Designing a nanobody against protein ApaG

The target was protein ApaG from Gammaproteobacteria, with this sequence: MSDYQIKVDIKTEYLPRQSEPRKQQYAFAYHIAIANQGSESAQLISRHWIIIDGNQARQEVKGQGVVGEQPLITPGETFRYSSGVILETEVGTMSGTYHMLSETGTPFDAPIPTFLLAIPNAVH

The starting nanobody, numbered sequentially rather than by an antibody scheme, was: QLQLVESGGGLVQAGGSMRLSCAASGSFSNNTMGWHRQAPGKQRELVAAISDTFTFYDDSVKGRFTISRDNTKNTVYLQMNSLKVEDTAVYYCARLATGILDPDYWGQGTQVTVSS

A model of the two together, with the target as the first chain:
Amino acid sequence: MSDYQIKVDIKTEYLPRQSEPRKQQYAFAYHIAIANQGSESAQLISRHWIIIDGNQARQEVKGQGVVGEQPLITPGETFRYSSGVILETEVGTMSGTYHMLSETGTPFDAPIPTFLLAIPNAVH
Amino acid sequence: QLQLVESGGGLVQAGGSMRLSCAASGSFSNNTMGWHRQAPGKQRELVAAISDTFTFYDDSVKGRFTISRDNTKNTVYLQMNSLKVEDTAVYYCARLATGILDPDYWGQGTQVTVSS
Repeated sequence: MSDYQIKVDIKTEYLPRQSEPRKQQYAFAYHIAIANQGSESAQLISRHWIIIDGNQARQEVKGQGVVGEQPLITPGETFRYSSGVILETEVGTMSGTYHMLSETGTPFDAPIPTFLLAIPNAVH
Repeated sequence: QLQLVESGGGLVQAGGSMRLSCAASGSFSNNTMGWHRQAPGKQRELVAAISDTFTFYDDSVKGRFTISRDNTKNTVYLQMNSLKVEDTAVYYCARLATGILDPDYWGQGTQVTVSS
């Protein structure tokens, strides 16, 4: 079918020591694994994030690369990185897209599945 | 094109202090600015970030480092106190998108070396 199979897996972590709940600042780490399950190498060029907080406020973020890199990910390899986000609410979601370029020059999108950001024991 | 120029790095003894500066070629009053560092063999890691509404510090530097900015000079600062050998790294000024701590633009970096 497609030579472009990128799997994105995410784990998240609430950061209590870097949060200030009395100022409505809740910090989270996200740990991303980007696996190339296709047959061609692919380079991550840019990312597009959609962030929705617990008040349904929406933010969009676009930028080149991730953590200062535009990694080339070969078949069977996984690129891993971590970063963070600060929400004004105890819960929210992130989703988005990595914009990729195949080794033959074909651009394609790798979807980032929606993932939850929540402090421990949030009840909603 | 945005240009970020870091200065203030150098050699310092453990326990000492140093202040880094980052001058921007344009206004950043509506932006989140940050400092990242990269030790040999490691990925860049966020050290501190500042916006109009928040400050953020990595746990390893909280209480020792202070980020600040002067919007009239388009300059962001990192005051580093009680320096440790493990703070040795190239320090990068960066522009971050609002709310997210992953930069979309980087300076060239300035070396900080902490000797024992």

All structures and outcomes here were computed, and none was measured in an experiment.

The first variant made two changes in the binder's CDR3 loop, I100->L and D102->Q, and the predicted stability of the complex stayed about the same. Leucine kept isoleucine's contacts with target W49 and V61, left Y30, and reached I51, V85 and M94. Glutamine gave up aspartate's salt bridge with target R47 and its bond to the V67 backbone, but hydrogen-bonded to Y30 and R47. Gains and losses may have cancelled. The starting design remained the parent, the best design so far on which each new variant was built.

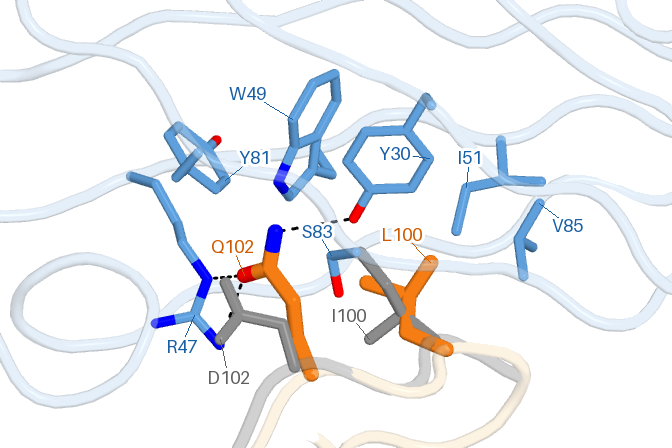
Binder changes I100->L and D102->Q are shown with old side chains in gray, new ones in orange, and target residues, including Y30, R47 and W49, in blue. Only one of the repeated predictions is pictured each time, with dashes for its possible hydrogen bonds; the description keeps to bonds found in a majority of the models.

In CDR2, F54->L made no appreciable difference to the prediction. Phenylalanine had rested against target Q25 and I86, while the smaller leucine touched only I86. An aliphatic side chain could apparently stand in for the ring, but the parent kept F54.

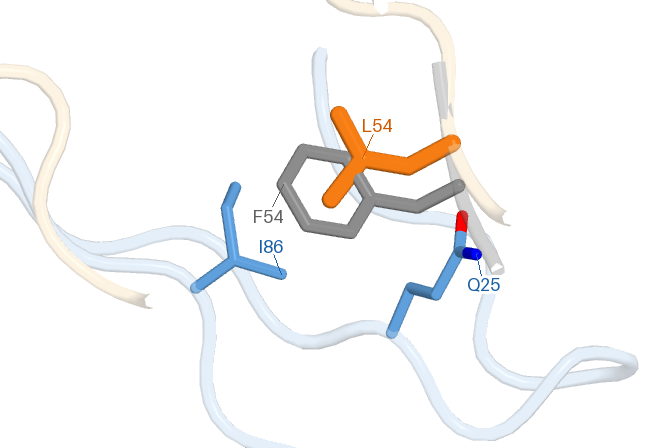
Binder change F54->L is shown beside target Q25 and I86.

F56->Y, in the same loop, was predicted to leave stability unchanged. Both rings lay against target Q18. Elsewhere, the backbones of binder Y57 and T98 gained hydrogen bonds to target Q18 and Q59, and binder I100 shifted from target Y30 to I51. These extra bonds brought no evident benefit, and the change was set aside.

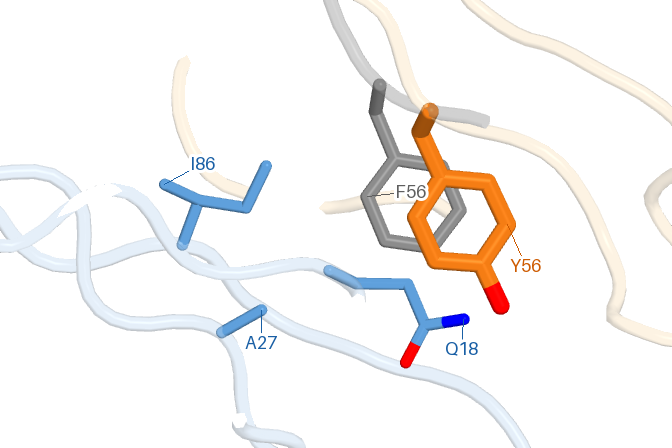
Binder change F56->Y is shown with target Q18, A27 and I86.

Back in CDR3, D102->E was predicted to stabilize the complex. Glutamate kept the salt bridge with target R47, though the residue's backbone bond to R47 and its bond to the V67 backbone disappeared. In exchange it hydrogen-bonded to target Y30 and W49 and settled against both rings and S83. The extra methylene probably let the carboxylate reach the polar groups of those aromatic residues while staying near the arginine. The shifts at binder Y57, T98 and I100 also recurred, but they had not helped the previous variant. This design became the parent.

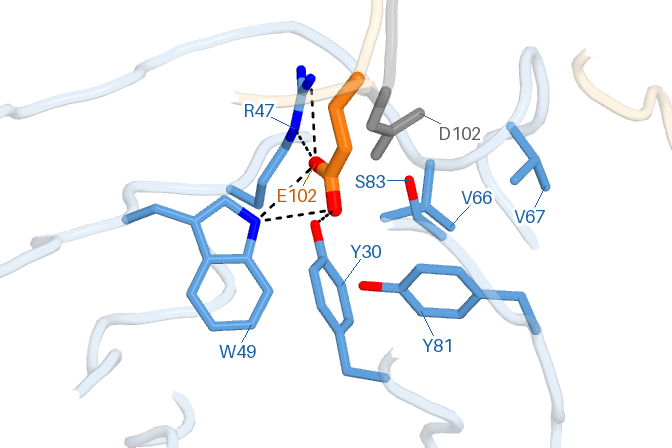
Binder change D102->E is shown among target Y30, R47, W49, V67 and S83.

With D58->I in CDR2, the complex was predicted to be about as stable as before. Either side chain only grazed target Q18, although binder F56 picked up a contact with target L15. A hydrophobic residue here seemed to have little to bury itself against, and D58 stayed.

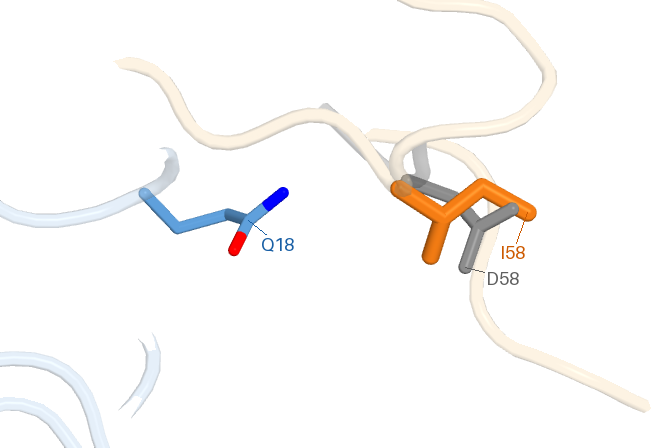
Binder change D58->I is shown near target Q18.

T98->N in CDR3 came out neutral in the prediction. Threonine and asparagine both hydrogen-bonded to target Q59 through the binder's backbone, a link that did not call for either side chain in particular. The parent kept T98.

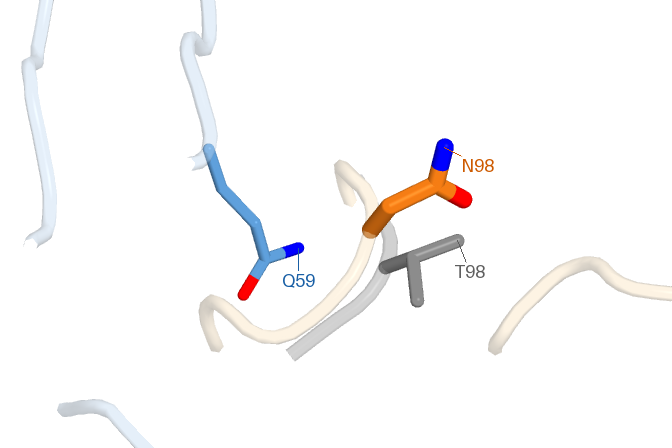
Binder change T98->N is shown beside target Q59.

Further along CDR3, P103->A gave a predicted stabilization of the complex. Alanine made the same backbone hydrogen bond to target R47 as proline had. In the framework, binder Q43 gained a contact with target Y81, and binder R44 lost one with target G68. Removing the proline ring may have let the loop sit more comfortably, but the contacts offered no clear explanation. A103 joined E102 in the new parent.

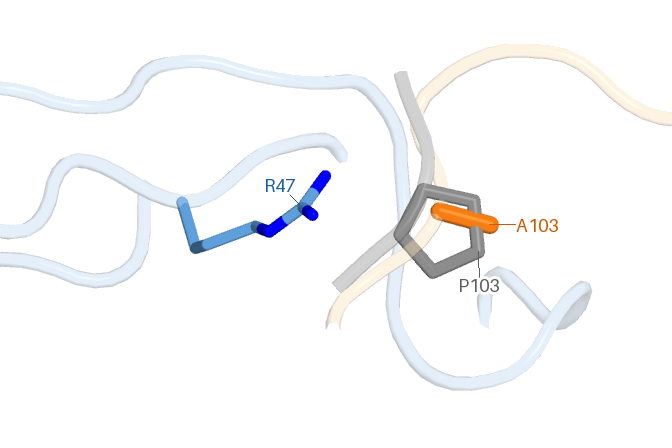
Binder change P103->A is shown with target R47.

On this parent, F54->L was predicted neither to stabilize nor to destabilize the complex. Both residues leaned on target I86. Binder R44 regained its contact with target G68, while binder L101 lost a backbone hydrogen bond to target S83. Leucine had now been tolerated in two backgrounds without being adopted.

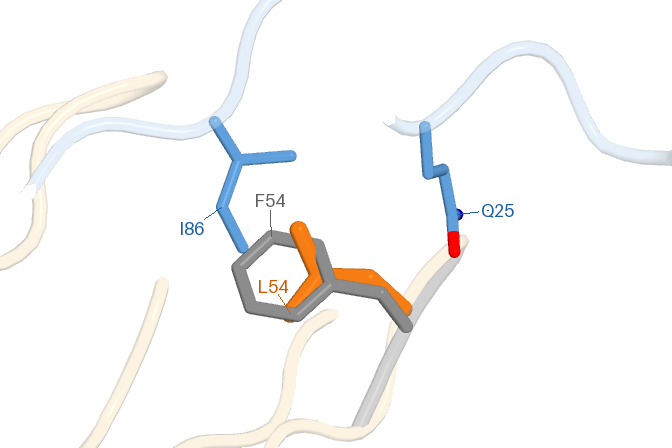
Binder change F54->L is shown next to target Q25 and I86.

T98->K put a positive charge in CDR3, and predicted stability held level. In this parent, threonine only brushed target Q59 and V61. With lysine the backbone bond to Q59 returned, but the charge found no partner, and the change was dropped.

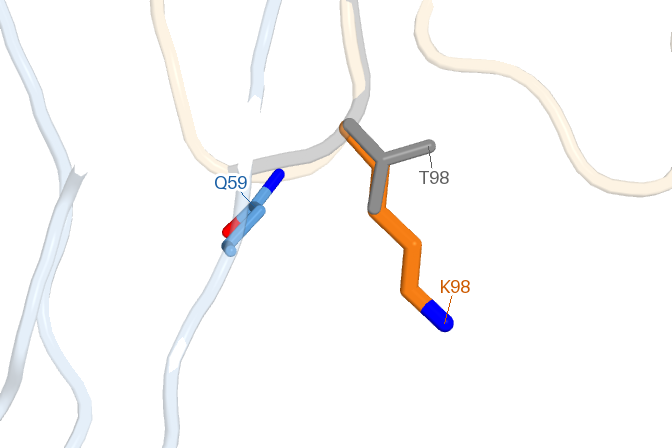
Binder change T98->K is shown near target Q59.

In CDR1, N30->T had essentially no predicted effect. Neither residue made a lasting contact with the target, which probably explained the indifference. The parent stood.

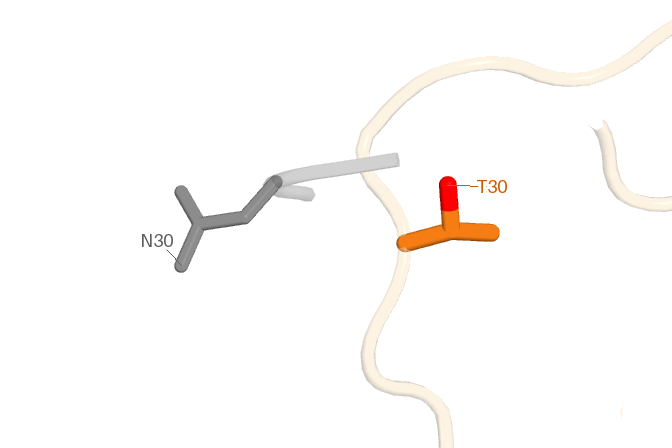
Binder change N30->T is shown with the old binder laid onto the new pose and no target residue close enough to draw.

The next variant combined F54->L with I100->T and was predicted to destabilize the complex. Binder position 54 still touched target I86. At position 100, threonine kept target I51, V61 and V85 but lost W49. The backbone of binder G99 also lost its hydrogen bond to target I86, as did that of L101 to target S83. Since F54->L alone had been neutral on this parent, the smaller, more polar threonine was the likelier cause, perhaps because it filled this hydrophobic patch less well. Neither change was kept.

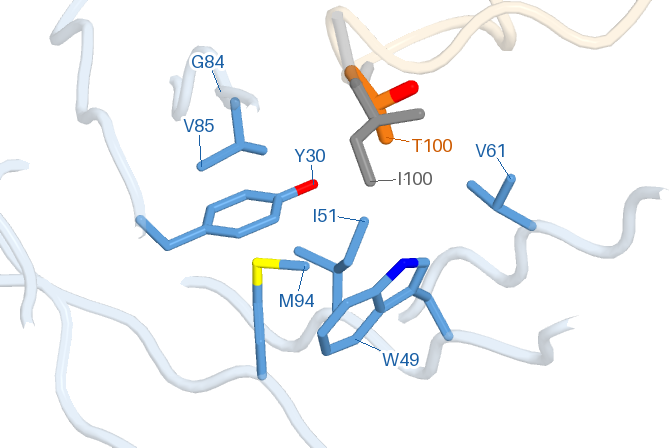
Binder change I100->T is shown among target W49, I51, V61 and V85.

Y57->F removed a hydroxyl group from CDR2 and left the prediction about where it was. The hydrogen bond to target Q18 came from the residue's backbone and survived. Binder I100 lost a contact with target V85 at no apparent cost, and Y57 was retained.

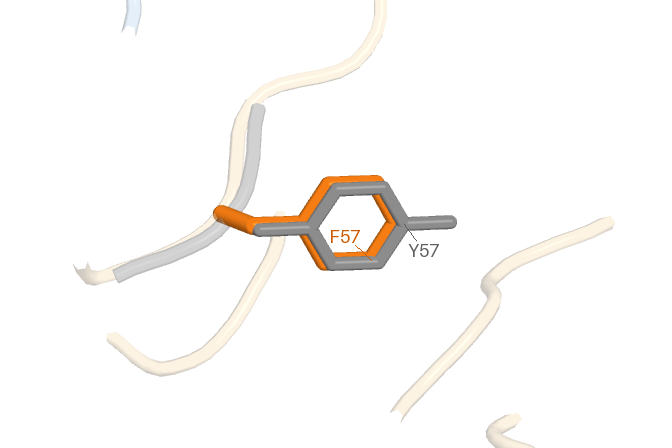
Binder change Y57->F is shown with no target residue close enough to draw.

Then A97->D and I100->T were made together in CDR3, and the pair was predicted to stabilize the complex. Aspartate kept alanine's contact with target V61 and added a salt bridge to R47, which now had two acidic partners, binder D97 and E102. E102 also came to lie against R47 in place of W49. Threonine only skimmed the patch that isoleucine had occupied, and the same G99 and L101 backbone bonds were lost as in the earlier threonine variant. The new salt bridge plausibly outweighed those losses, although A97->D was never tested with I100. Both changes entered the parent.

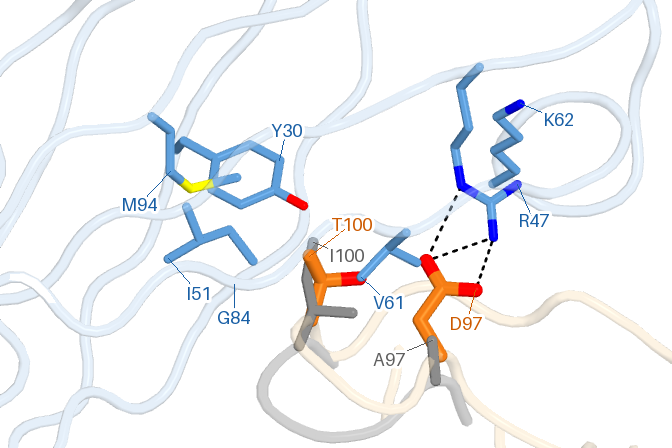
Binder changes A97->D and I100->T are shown with target Y30, R47, I51 and V61.

From there, D97->S led to a predicted destabilization of the complex. Serine still touched target V61, but the salt bridge to R47 was gone, and binder E102 no longer rested against target Y30. This single change suggested that being small and polar was not enough at position 97, and that the charge mattered. D97 stayed.

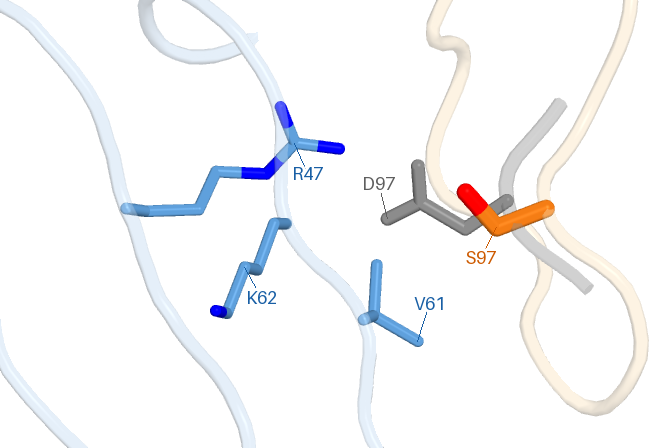
Binder change D97->S is shown beside target R47, V61 and K62.

T100->Q was predicted to destabilize the complex strongly. Where threonine had made only glancing contacts, glutamine hydrogen-bonded to target Y30 and touched V61. Binder T98, G99 and E102 even gained hydrogen bonds to target Q59, I86 and S83, respectively. The contacts therefore did not explain the result. One possibility was that burying a long, polar amide in a largely hydrophobic patch cost more than those bonds repaid. The parent kept T100.

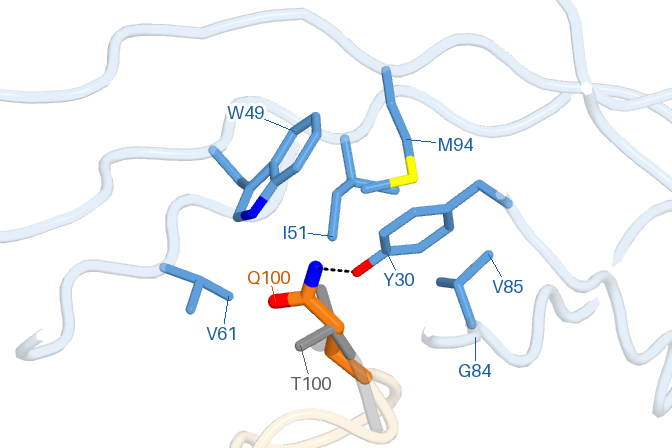
Binder change T100->Q is shown among target Y30, W49, I51 and V61.

Returning two CDR3 positions to their starting residues, D97->A and E102->D, produced a large predicted destabilization. Alanine kept its contact with target V61 but could not pair with R47. The shorter aspartate at 102 held its salt bridge to R47 and hydrogen-bonded to target S83, yet lost Y30 and W49. Earlier variants at each position suggested that both changes contributed, and both were discarded.

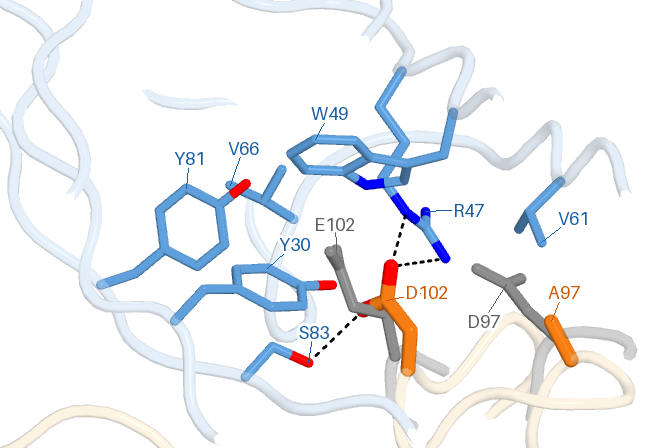
Binder changes D97->A and E102->D are shown with target Y30, R47, W49, V61 and S83.

For E102->H, the prediction was a sharply destabilized complex. Glutamate had tied together target Y30, R47, W49 and S83. With histidine the binder could not be placed reliably, so there were no new contacts to interpret. A bulky ring without negative charge was presumably a poor partner for the arginine. E102 remained.

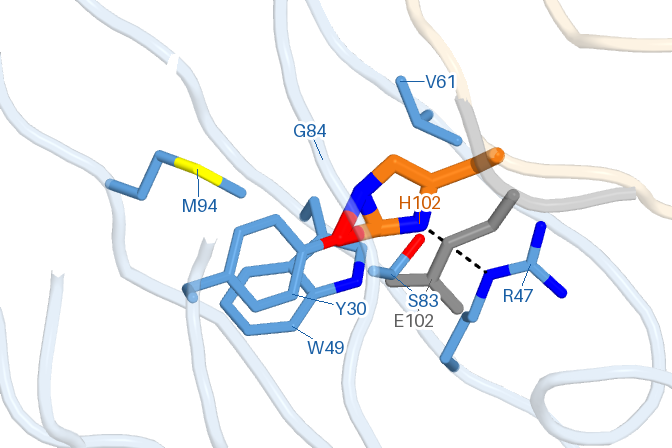
Binder change E102->H is shown near target Y30, R47, W49 and S83.

D52->N removed a charge from CDR2, and predicted stability hardly moved. Neither aspartate nor asparagine engaged the target consistently, so there was probably little to gain or lose. The parent was unchanged.

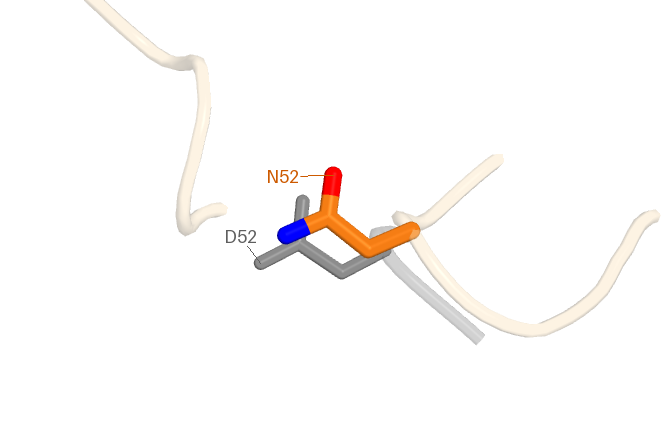
Binder change D52->N is shown with no target residue near enough to draw.

The best design overall carried A97->D, I100->T, D102->E and P103->A, all in CDR3. Together they were predicted to stabilize the complex greatly relative to the start, and the interface was modelled with confidence.

Its sequence was: QLQLVESGGGLVQAGGSMRLSCAASGSFSNNTMGWHRQAPGKQRELVAAISDTFTFYDDSVKGRFTISRDNTKNTVYLQMNSLKVEDTAVYYCARLDTGTLEADYWGQGTQVTVSS

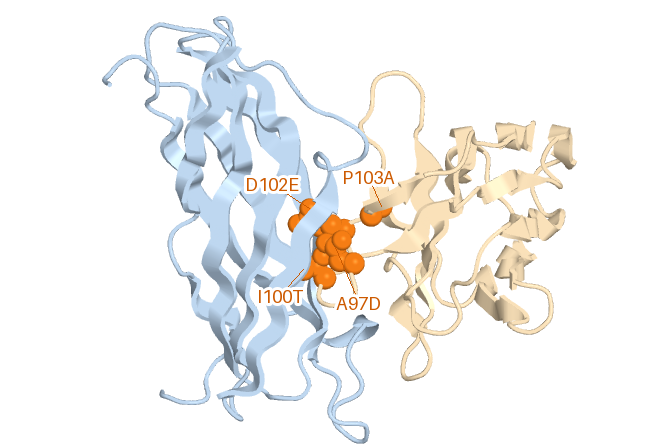
The whole final complex is shown with the target in pale blue, the binder in pale orange, and side chains that differ from the start as orange spheres.

What the predictions favored most on ApaG was acidic side chains around target R47. That meant aspartate at binder position 97 and, at 102, a glutamate long enough to reach target Y30 and W49 as well. Beside them, binder L101 held target G84 and I86, and alanine was preferred to proline at 103. In CDR2, phenylalanine or leucine at 54 served against target I86, and either aromatic residue tried at 56 served against target Q18. Binder Q43, T53, D59, K62 and W106 supplied further contacts, though these, like L101, were never varied.

The predictions argued against removing either acid or shortening E102, and against glutamine at binder position 100, where even threonine came out ahead only alongside D97. They offered little reward for changing side chains that lay largely clear of the target, at 30, 52 and 58, or residues that bonded through their backbone, at 57 and 98.